Biochemist: Which surface of the target does this minibinder cover? The target is the large ribosomal RNA subunit accumulation protein YceD from Candidatus Nitrosacidococcus.

Target sequence: MLAYLPNEISPWQLIKSSSTLEGEILFTNMPRVITDKEVLNKTGSVWADLKFGYDNKGIPIIQGSIRANVYFTCQRCLQPMDTEISSKIALCLVYEDTNIDQYDKLLYEPIACNAIDNLFLWDLIEDELLLSFPIAPKHMQQSNCLSEKISSIRNLNNT

Starting binder: QEDLDDLTPEEIKFYFLFIDIQERRFGKLLIEKNPEPRAYESFRRLLEEKRREEEEEERRRRR

A model of the two together, with the target as the first chain:
Amino acid sequence: MLAYLPNEISPWQLIKSSSTLEGEILFTNMPRVITDKEVLNKTGSVWADLKFGYDNKGIPIIQGSIRANVYFTCQRCLQPMDTEISSKIALCLVYEDTNIDQYDKLLYEPIACNAIDNLFLWDLIEDELLLSFPIAPKHMQQSNCLSEKISSIRNLNNT
Amino acid sequence: QEDLDDLTPEEIKFYFLFIDIQERRFGKLLIEKNPEPRAYESFRRLLEEKRREEEEEERRRRR
């Protein structure tokens, strides 16, 4: 059954315990998503699956994925389009005083988080979701656009 | 810098979104350091990935 992700987490504690978090966040809890004029389904949600821990080099990381269905207006045919978003999360925690140039070659994006600060997980996941949006939304297959469906039917020569 | 000359208006909007997110994530790390080279590299990798996905979709359309 679905579980809701907590908003405020202690990432260092979760890393030390090698915890996982899995669940959903409603778009109504994501202010930048819910106010985005391009997002047509205001009652949607994102599913996130996160693992906290250290990698094989001892780097404190948050790894996982997000999945969501977001409806956009197709820029080609101007009709709604269901867009399936699947994106990876790969973050590393750094102390505020850390020189991030030392992490320049990491597979992870650094985020600043001192030992006593909590992370706002919903805001973090909202960032990743927004970054995963198509820049210019169009149906993945032109055959799904209304005008392209008509063209494809003419070319089939049957039915 | 001038490396934004090849961006469409939609890509420029995406750039500003990306920079805003990076500033929130990196701003406290930047004691006397400039984060823009790292953020710009990350933006270009993500943009190139999105462009490749669009190009592959266009090729599927023509097959």
């Amino acid at each position: 059954m679905l579980a809701y992700l907590p908003n405020e987490i202690s990432p260092w504690q979760l890393i030390k315990s090698s915890s996982t978090l899995e669940g959903e966040i409603l778009f109504t809890n994501m202010p930048r998503v819910i106010t985005d004029k391009e997002v047509l389904n205001k009652t949607g949600s994102v599913w996130a699956d996160l693992k906290f821990g250290y990698d094989n080099k001892g780097i404190p990381i948050i790894q996982g994925s997000i999945r969501a269905n977001v409806y956009f207006t197709c820029q080609r045919c101007l009709q709604p389009m269901d867009t399936e978003i699947s994106s990876k999360i790969a973050l590393c925690l750094v102390y505020e005083d850390t020189n991030i140039d030392q992490y320049d070659k990491l597979l992870y994006e650094p985020i600043a988080c001192n030992a006593i600060d909590n992370l706002f997980l919903w805001d973090l996941i909202e960032d990743e979701l927004l970054l995963s949006f198509p820049i210019a939304p169009k149906h993945m297959q032109q055959s799904n656009c209304l005008s392209e469906k008509i063209s494809s039917i003419r070319n089939l020569n049957n039915t | 810098q001038e490396d934004l000359d090849d961006l469409t208006p939609e890509e420029i909007k995406f750039y500003f979104l990306f920079i805003d997110i990076q500033e929130r994530r990196f701003g406290k790390l930047l004691i006397e350091k400039n984060p823009e080279p790292r953020a710009y590299e990350s933006f270009r990798r993500l943009l190139e990935e999105k462009r490749r996905e669009e190009e592959e979709e266009e090729r599927r359309r023509r097959r």

Structural biologist: The binder's first helix lies across the target's hydrophobic Leu130, Leu131 and Ile135 and acidic Asp127 and Glu128. Its loop meets the region around Ile100, and its second helix reaches Met140. These structures and all effects on binding are computed, not measured. The binder has 63 residues, so higher numbers always belong to the target. Each candidate is built on and compared with the reference, the best design so far.

Biochemist: What do the swaps P37A and E58D do?

Structural biologist: Neither original residue, both in the second helix, holds a steady target contact. Predicted binding is stronger, and this candidate becomes the reference. Asp58 only grazes Met140, while elsewhere Arg25 pairs with Glu109 and Lys28 forms a backbone hydrogen bond with Asp97. The benefit may be indirect.

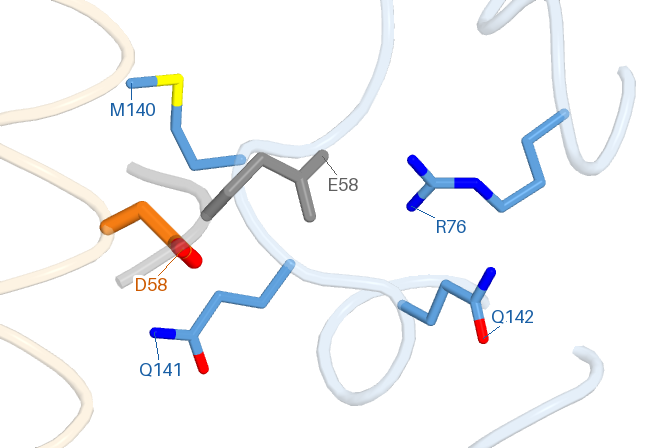
E58D near target Arg76, Met140, Gln141 and Gln142, with the old side chain gray, the new one orange and target residues blue. Each close-up shows one of several predicted models, with close polar atoms joined by dashes; a bond that most other predictions lack is treated as absent in the text.

Biochemist: How about F14M with L47I?

Structural biologist: Phe14 in the first helix rests against Leu131 and Ile135, and Leu47 in the second brushes Ile135. Predicted affinity decreases. Met14 keeps the same partners and Ile47 sits against Ile135, so perhaps a flexible methionine covers this patch less well than a ring, though either swap could be responsible.

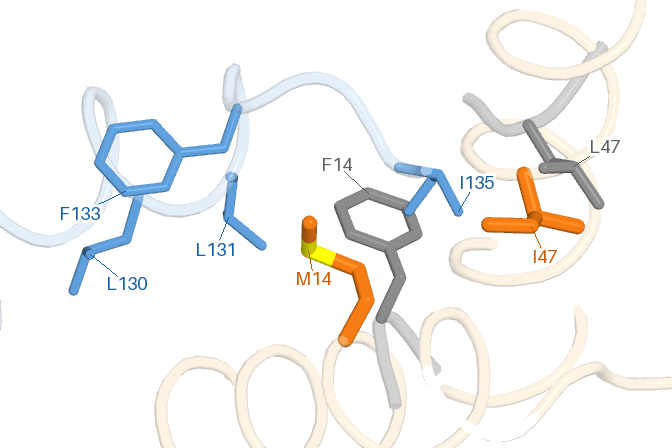
F14M and L47I beside target Leu130, Leu131, Phe133 and Ile135.

Biochemist: And L17I with I31L?

Structural biologist: Leu17 in the first helix contacts Leu130, and Ile31 in the loop contacts Ile100. The pair is computed to be unfavorable. Ile17 now only skims Leu130, and Leu31 leaves Ile100 for a faint contact with Asn99. Branching seems to matter even when size is unchanged.

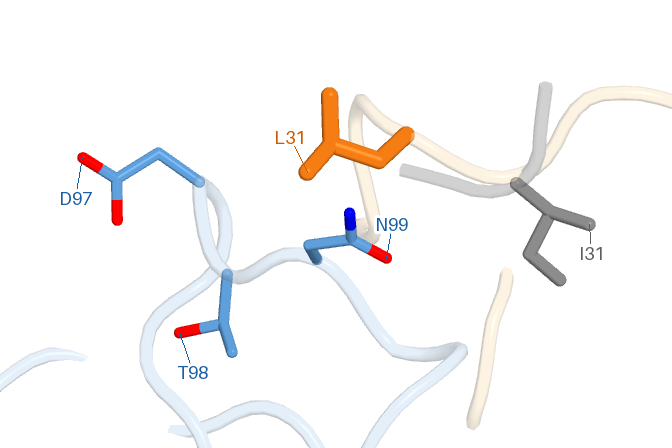
I31L with target Asp97, Thr98 and Asn99.

Biochemist: What happens with E41N and R61Y?

Structural biologist: Both are in the second helix, where Glu41 has no steady partner and Arg61 leans on Gln141. Predicted affinity increases, and both swaps are kept. Asn41 stays free, but Tyr61 nestles among Arg76, Met140, Gln141 and Gln142, and Asp58 gains salt bridges to Arg76 and Lys138. The ring plausibly anchors this end of the helix, although its effect isn't isolated.

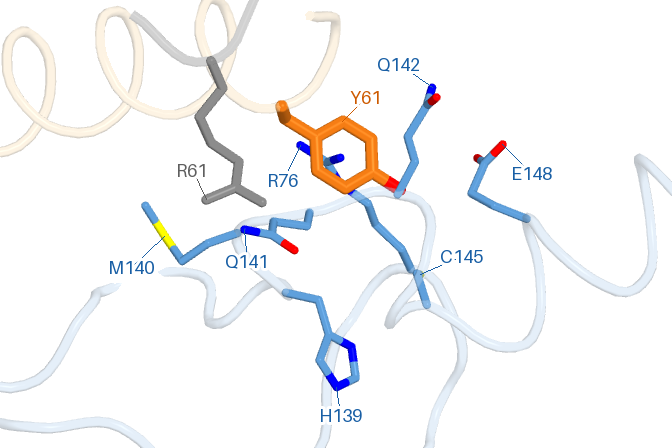
R61Y among target Arg76, Met140, Gln141 and Gln142.

Biochemist: What about K50E and E54Y, on that same helix?

Structural biologist: Lys50 hydrogen-bonds to the backbone of Leu131 and Phe133, and Glu54 forms a salt bridge with Lys138. Predicted binding is far weaker. Glu50 bonds instead to the backbone of Ile135 and Ala136, and Tyr54 to that of Lys138, which loses its salt bridges to positions 54 and 58. Glutamate cannot donate hydrogen bonds to carbonyls as lysine does, and the new bonds probably fail to repay the losses.

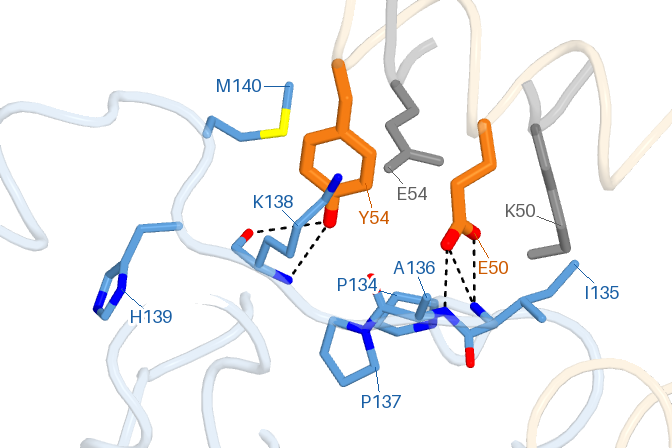
K50E and E54Y along target Pro134 through Met140.

Biochemist: How do E10D and L46I fare?

Structural biologist: Glu10 in the first helix lightly touches Gln75 and Ile135, and Leu46 in the second just reaches Leu131. Predicted binding is about the same, so the reference stands. Asp10 hydrogen-bonds to Gln75 and Ile46 has no steady contact, apparently minor changes at the rim.

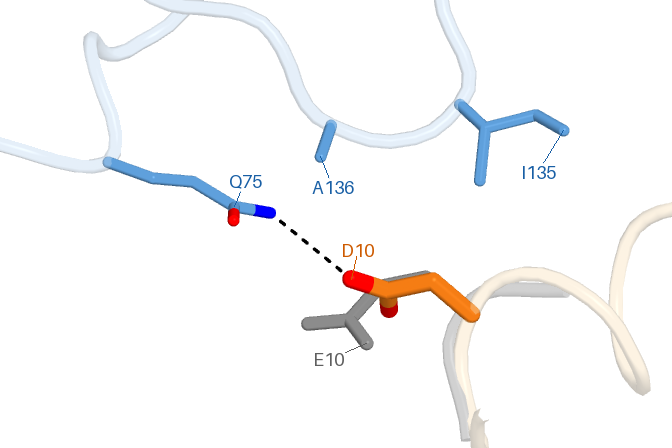
E10D near target Gln75, Ile135 and Ala136.

Biochemist: And E32K with R38A?

Structural biologist: The binder's Glu32, in the loop, bonds through its backbone to Asp101 despite their like charges. Arg38 in the second helix lies against Ile100. Predicted affinity decreases. Lys32 hardly reaches Asp101, Ala38 loses contact, and the loop's backbone bonds to Asp97 and Thr98 disappear. Those losses likely outweigh any relief of repulsion.

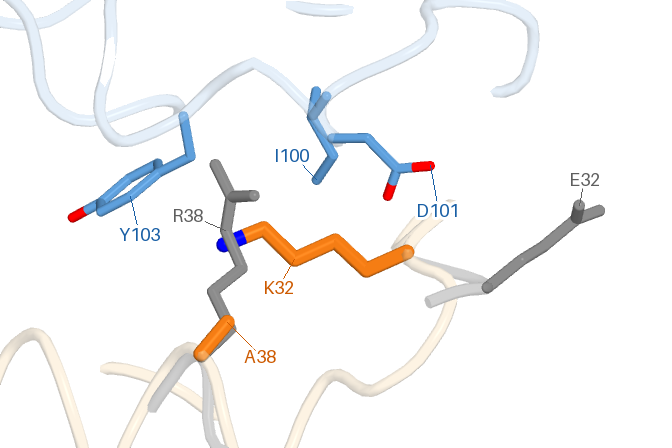
E32K and R38A with target Ile100, Asp101 and Tyr103.

Biochemist: What comes of L30A and Y61P?

Structural biologist: Leu30 in the loop touches Asp97 and Asn99 and pairs its backbone with Thr98 and Ile100, while Tyr61 occupies the site around Met140. This candidate is computed to be unfavorable. Neither new residue holds a steady contact. Both offer less surface, and proline may also disturb the helix.

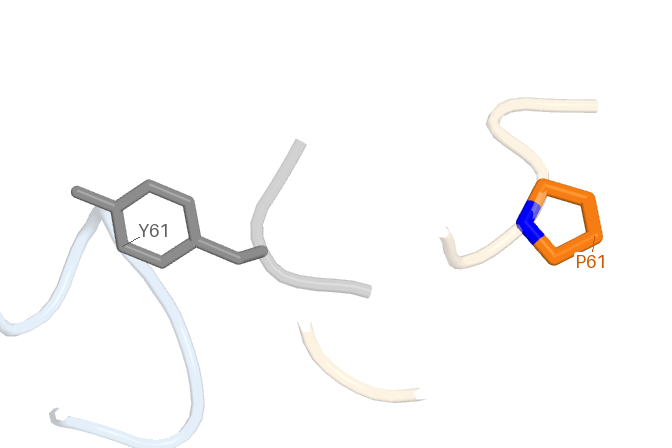
Y61P, with no target residue close enough to draw.

Biochemist: What about E11V and R25K in the first helix?

Structural biologist: Glu11 rests on Ile135, and Arg25 forms salt bridges with Glu109, Asp127 and Glu128. Predicted binding is weaker. Val11 scarcely meets Ile135, and Lys25 keeps the glutamates but loses Asp127. Arginine's broad charged group may span this acidic cluster better.

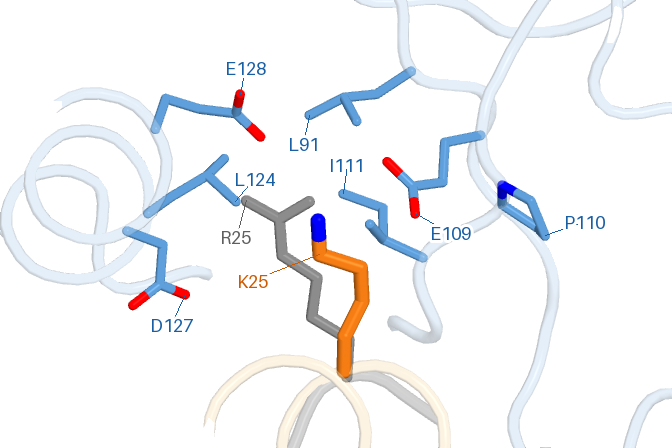
R25K facing target Glu109, Asp127 and Glu128.

Biochemist: And L29S with D58H?

Structural biologist: Leu29 in the loop tucks against Val94, Ile100 and Ala112, and Asp58 pairs with Arg76 and Lys138. Predicted affinity decreases, and the binder shifts on the target. Ser29 only grazes Glu96, and His58 has no steady partner. Losing either the hydrophobic anchor or the charge pairing could explain it.

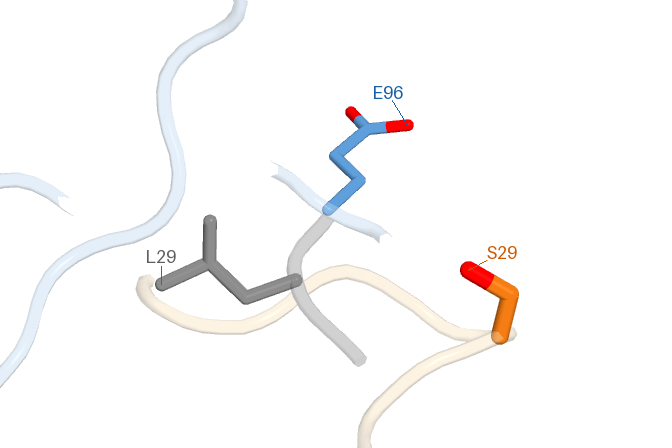
L29S beside target Glu96.

Biochemist: What does L29Y do alongside L46F?

Structural biologist: Leu29 starts in that same hydrophobic niche, with Leu46 at the edge of Leu131. The combination is computed to be unfavorable. Phe46 settles against Leu131, but Phe18 loses its contact there, and Tyr29 lies against Glu96 instead. The niche may fit leucine better than either a small polar group or a bulky ring.

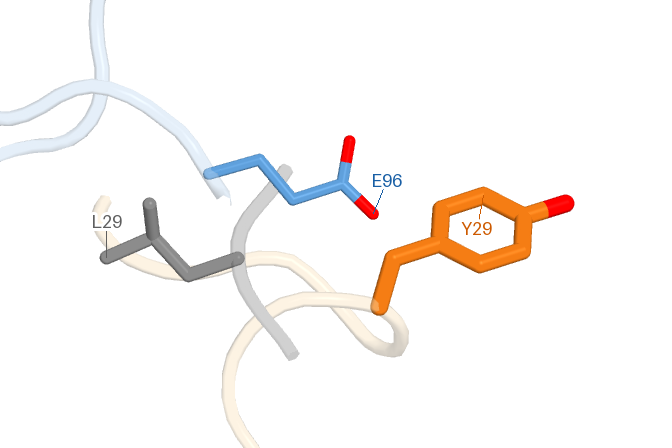
L29Y beside target Glu96.

Biochemist: How about E32S and Y61R?

Structural biologist: The binder's Glu32 sits by the like-charged Asp101, and Tyr61 contacts Arg76 and Met140 through Gln142. Predicted affinity is essentially unchanged, and the reference stays. Ser32 hydrogen-bonds to Asp101, while Arg61 touches Met140 and Gln141 and bonds to the Met140 backbone. Reduced repulsion might offset the loss of the ring.

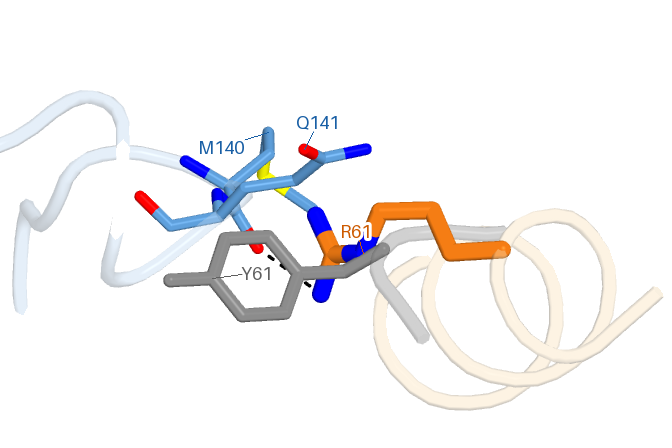
Y61R with target Met140 and Gln141.

Biochemist: What happens with E57V and Y61F?

Structural biologist: Glu57 only brushes Met140, a helical turn from Tyr61 and its site. Predicted binding is stronger, making this the reference. Val57 fits against Lys138 and Met140. Phe61 keeps tyrosine's partners, adds Cys145 and Glu148, and bonds through its backbone to Met140 and Gln142. Together, the less polar side chains seem to seat the helix more closely.

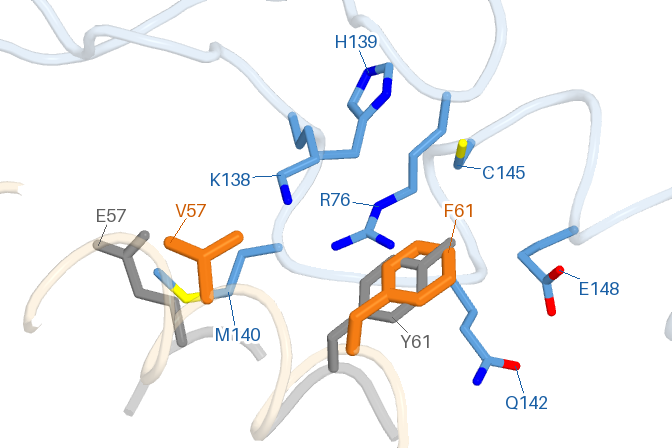
Y61F and E57V among target Arg76, Lys138, Met140, Gln142, Cys145 and Glu148.

Biochemist: And K28P with S42R?

Structural biologist: Lys28 in the loop has a salt bridge to Glu96 and a backbone bond to Asp97. Ser42 in the second helix has no steady partner. Predicted affinity decreases. Arg42 gains salt bridges to Asp104 and Glu109, but Pro28 merely touches Glu96. Lacking both a charge and a backbone NH, proline probably loosens the loop's pairing with the target.

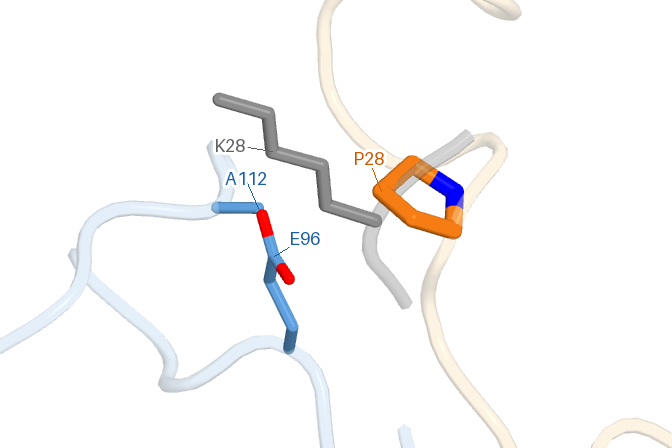
K28P near target Glu96 and Ala112.

Biochemist: What about N34A and R45K?

Structural biologist: Neither Asn34 in the loop nor Arg45 in the second helix steadily touches the target. Predicted binding is weaker. Their replacements make no steady contact either, so the contacts don't explain this result.

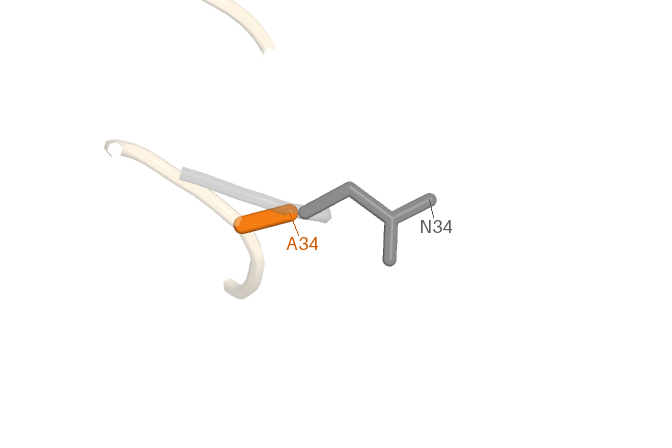
N34A, with no target residue near enough to show.

Biochemist: How do D58E and F61R fare?

Structural biologist: Asp58 bridges Arg76 and Lys138, and Phe61 fills the neighboring site. The swaps are computed to be unfavorable. Glu58 loses those salt bridges despite keeping the charge, and Arg61 retains only Met140 and Gln141. The longer acid may fit poorly, or losing the ring may unseat this end.

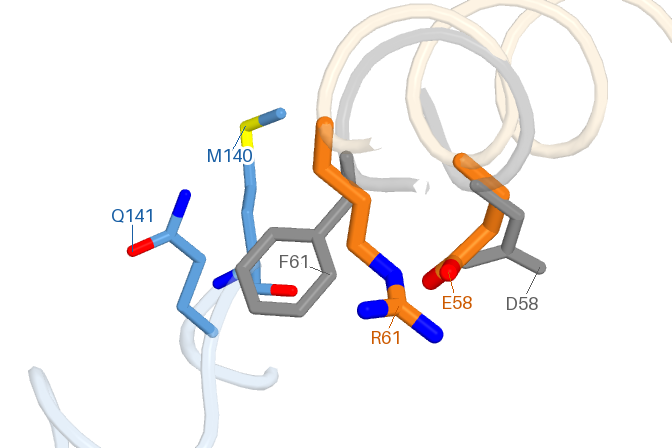
F61R and D58E with target Met140 and Gln141.

Biochemist: And R38F with E54L?

Structural biologist: In this reference, Arg38 bonds to the Ile100 backbone and pairs with Asp104, while Glu54 pairs with Lys138. Predicted affinity decreases. Phe38 still touches Ile100, and Leu54 meets Ala136 and Lys138, but nonpolar contact apparently cannot replace the polar bonds.

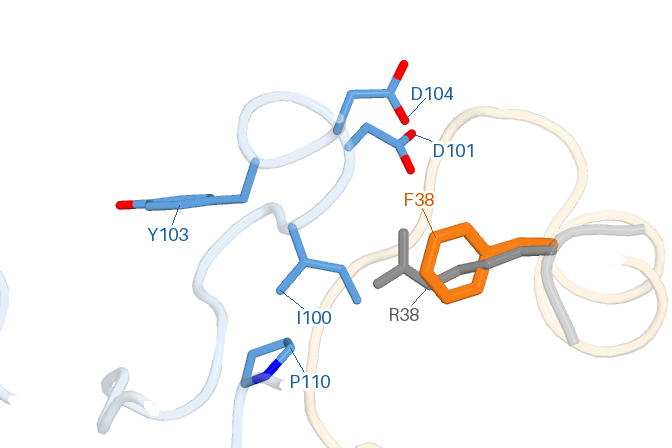
R38F near target Ile100, Asp101, Tyr103, Asp104 and Pro110.

Biochemist: What do L30Q and F61M do?

Structural biologist: Leu30 touches Asn99 and pairs its backbone with Thr98 and Ile100, and Phe61 sits in the site around Met140. Predicted binding is weaker. Gln30 preserves those loop contacts, whereas Met61 loses Met140 and Glu148. That points to the missing ring, without proving it.

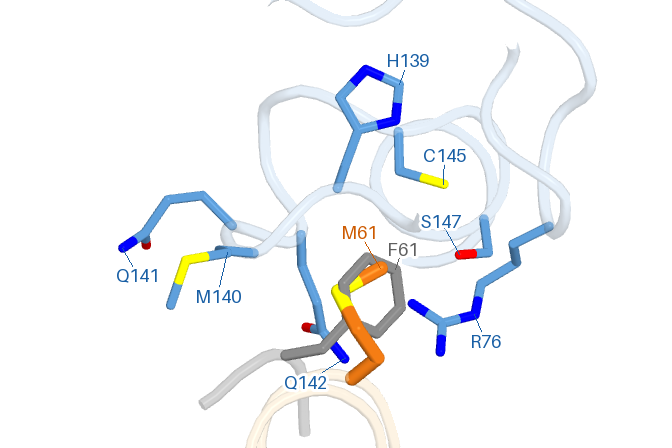
F61M among target Arg76, Met140, Gln141, Gln142 and Cys145.

Biochemist: Which design is best overall?

Structural biologist: The one carrying P37A, E41N, E57V, E58D and R61F relative to the start. Its predicted binding is far stronger than the starting binder's, and its interface is modelled with confidence.

Final binder: QEDLDDLTPEEIKFYFLFIDIQERRFGKLLIEKNPEARAYNSFRRLLEEKRREEEEVDRRFRR

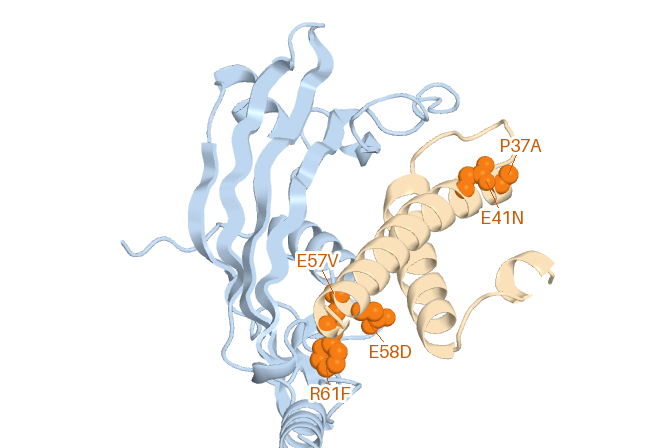
The whole final complex, with the target pale blue, the binder pale orange and side chains that differ from the start as orange spheres.

Biochemist: So what does this target want from a binder?

Structural biologist: The swaps come in pairs, so preferences at single positions are inferences. In the first helix, the predictions favor hydrophobic Phe14, Leu17, Phe18 and Ile21 over the patch around target Leu131, with Arg25 facing the acidic cluster. In the loop, they favor Leu29 and Ile31 against Ile100, and a backbone free to hydrogen-bond along Asp97 to Asp101.

In the second helix, they favor Arg38 by Asp104, Lys50 donating to the target's backbone, and acidic Glu54 and Asp58 facing the basic patch of Lys138 and Arg76. A compact nonpolar residue at 57 and an aromatic ring at 61 suit the surface around Met140.

They argue against proline at 28 or 61, against shrinking or reshaping the fitted hydrophobic side chains, and most strongly against reversing the charge at 50 while removing the acid at 54.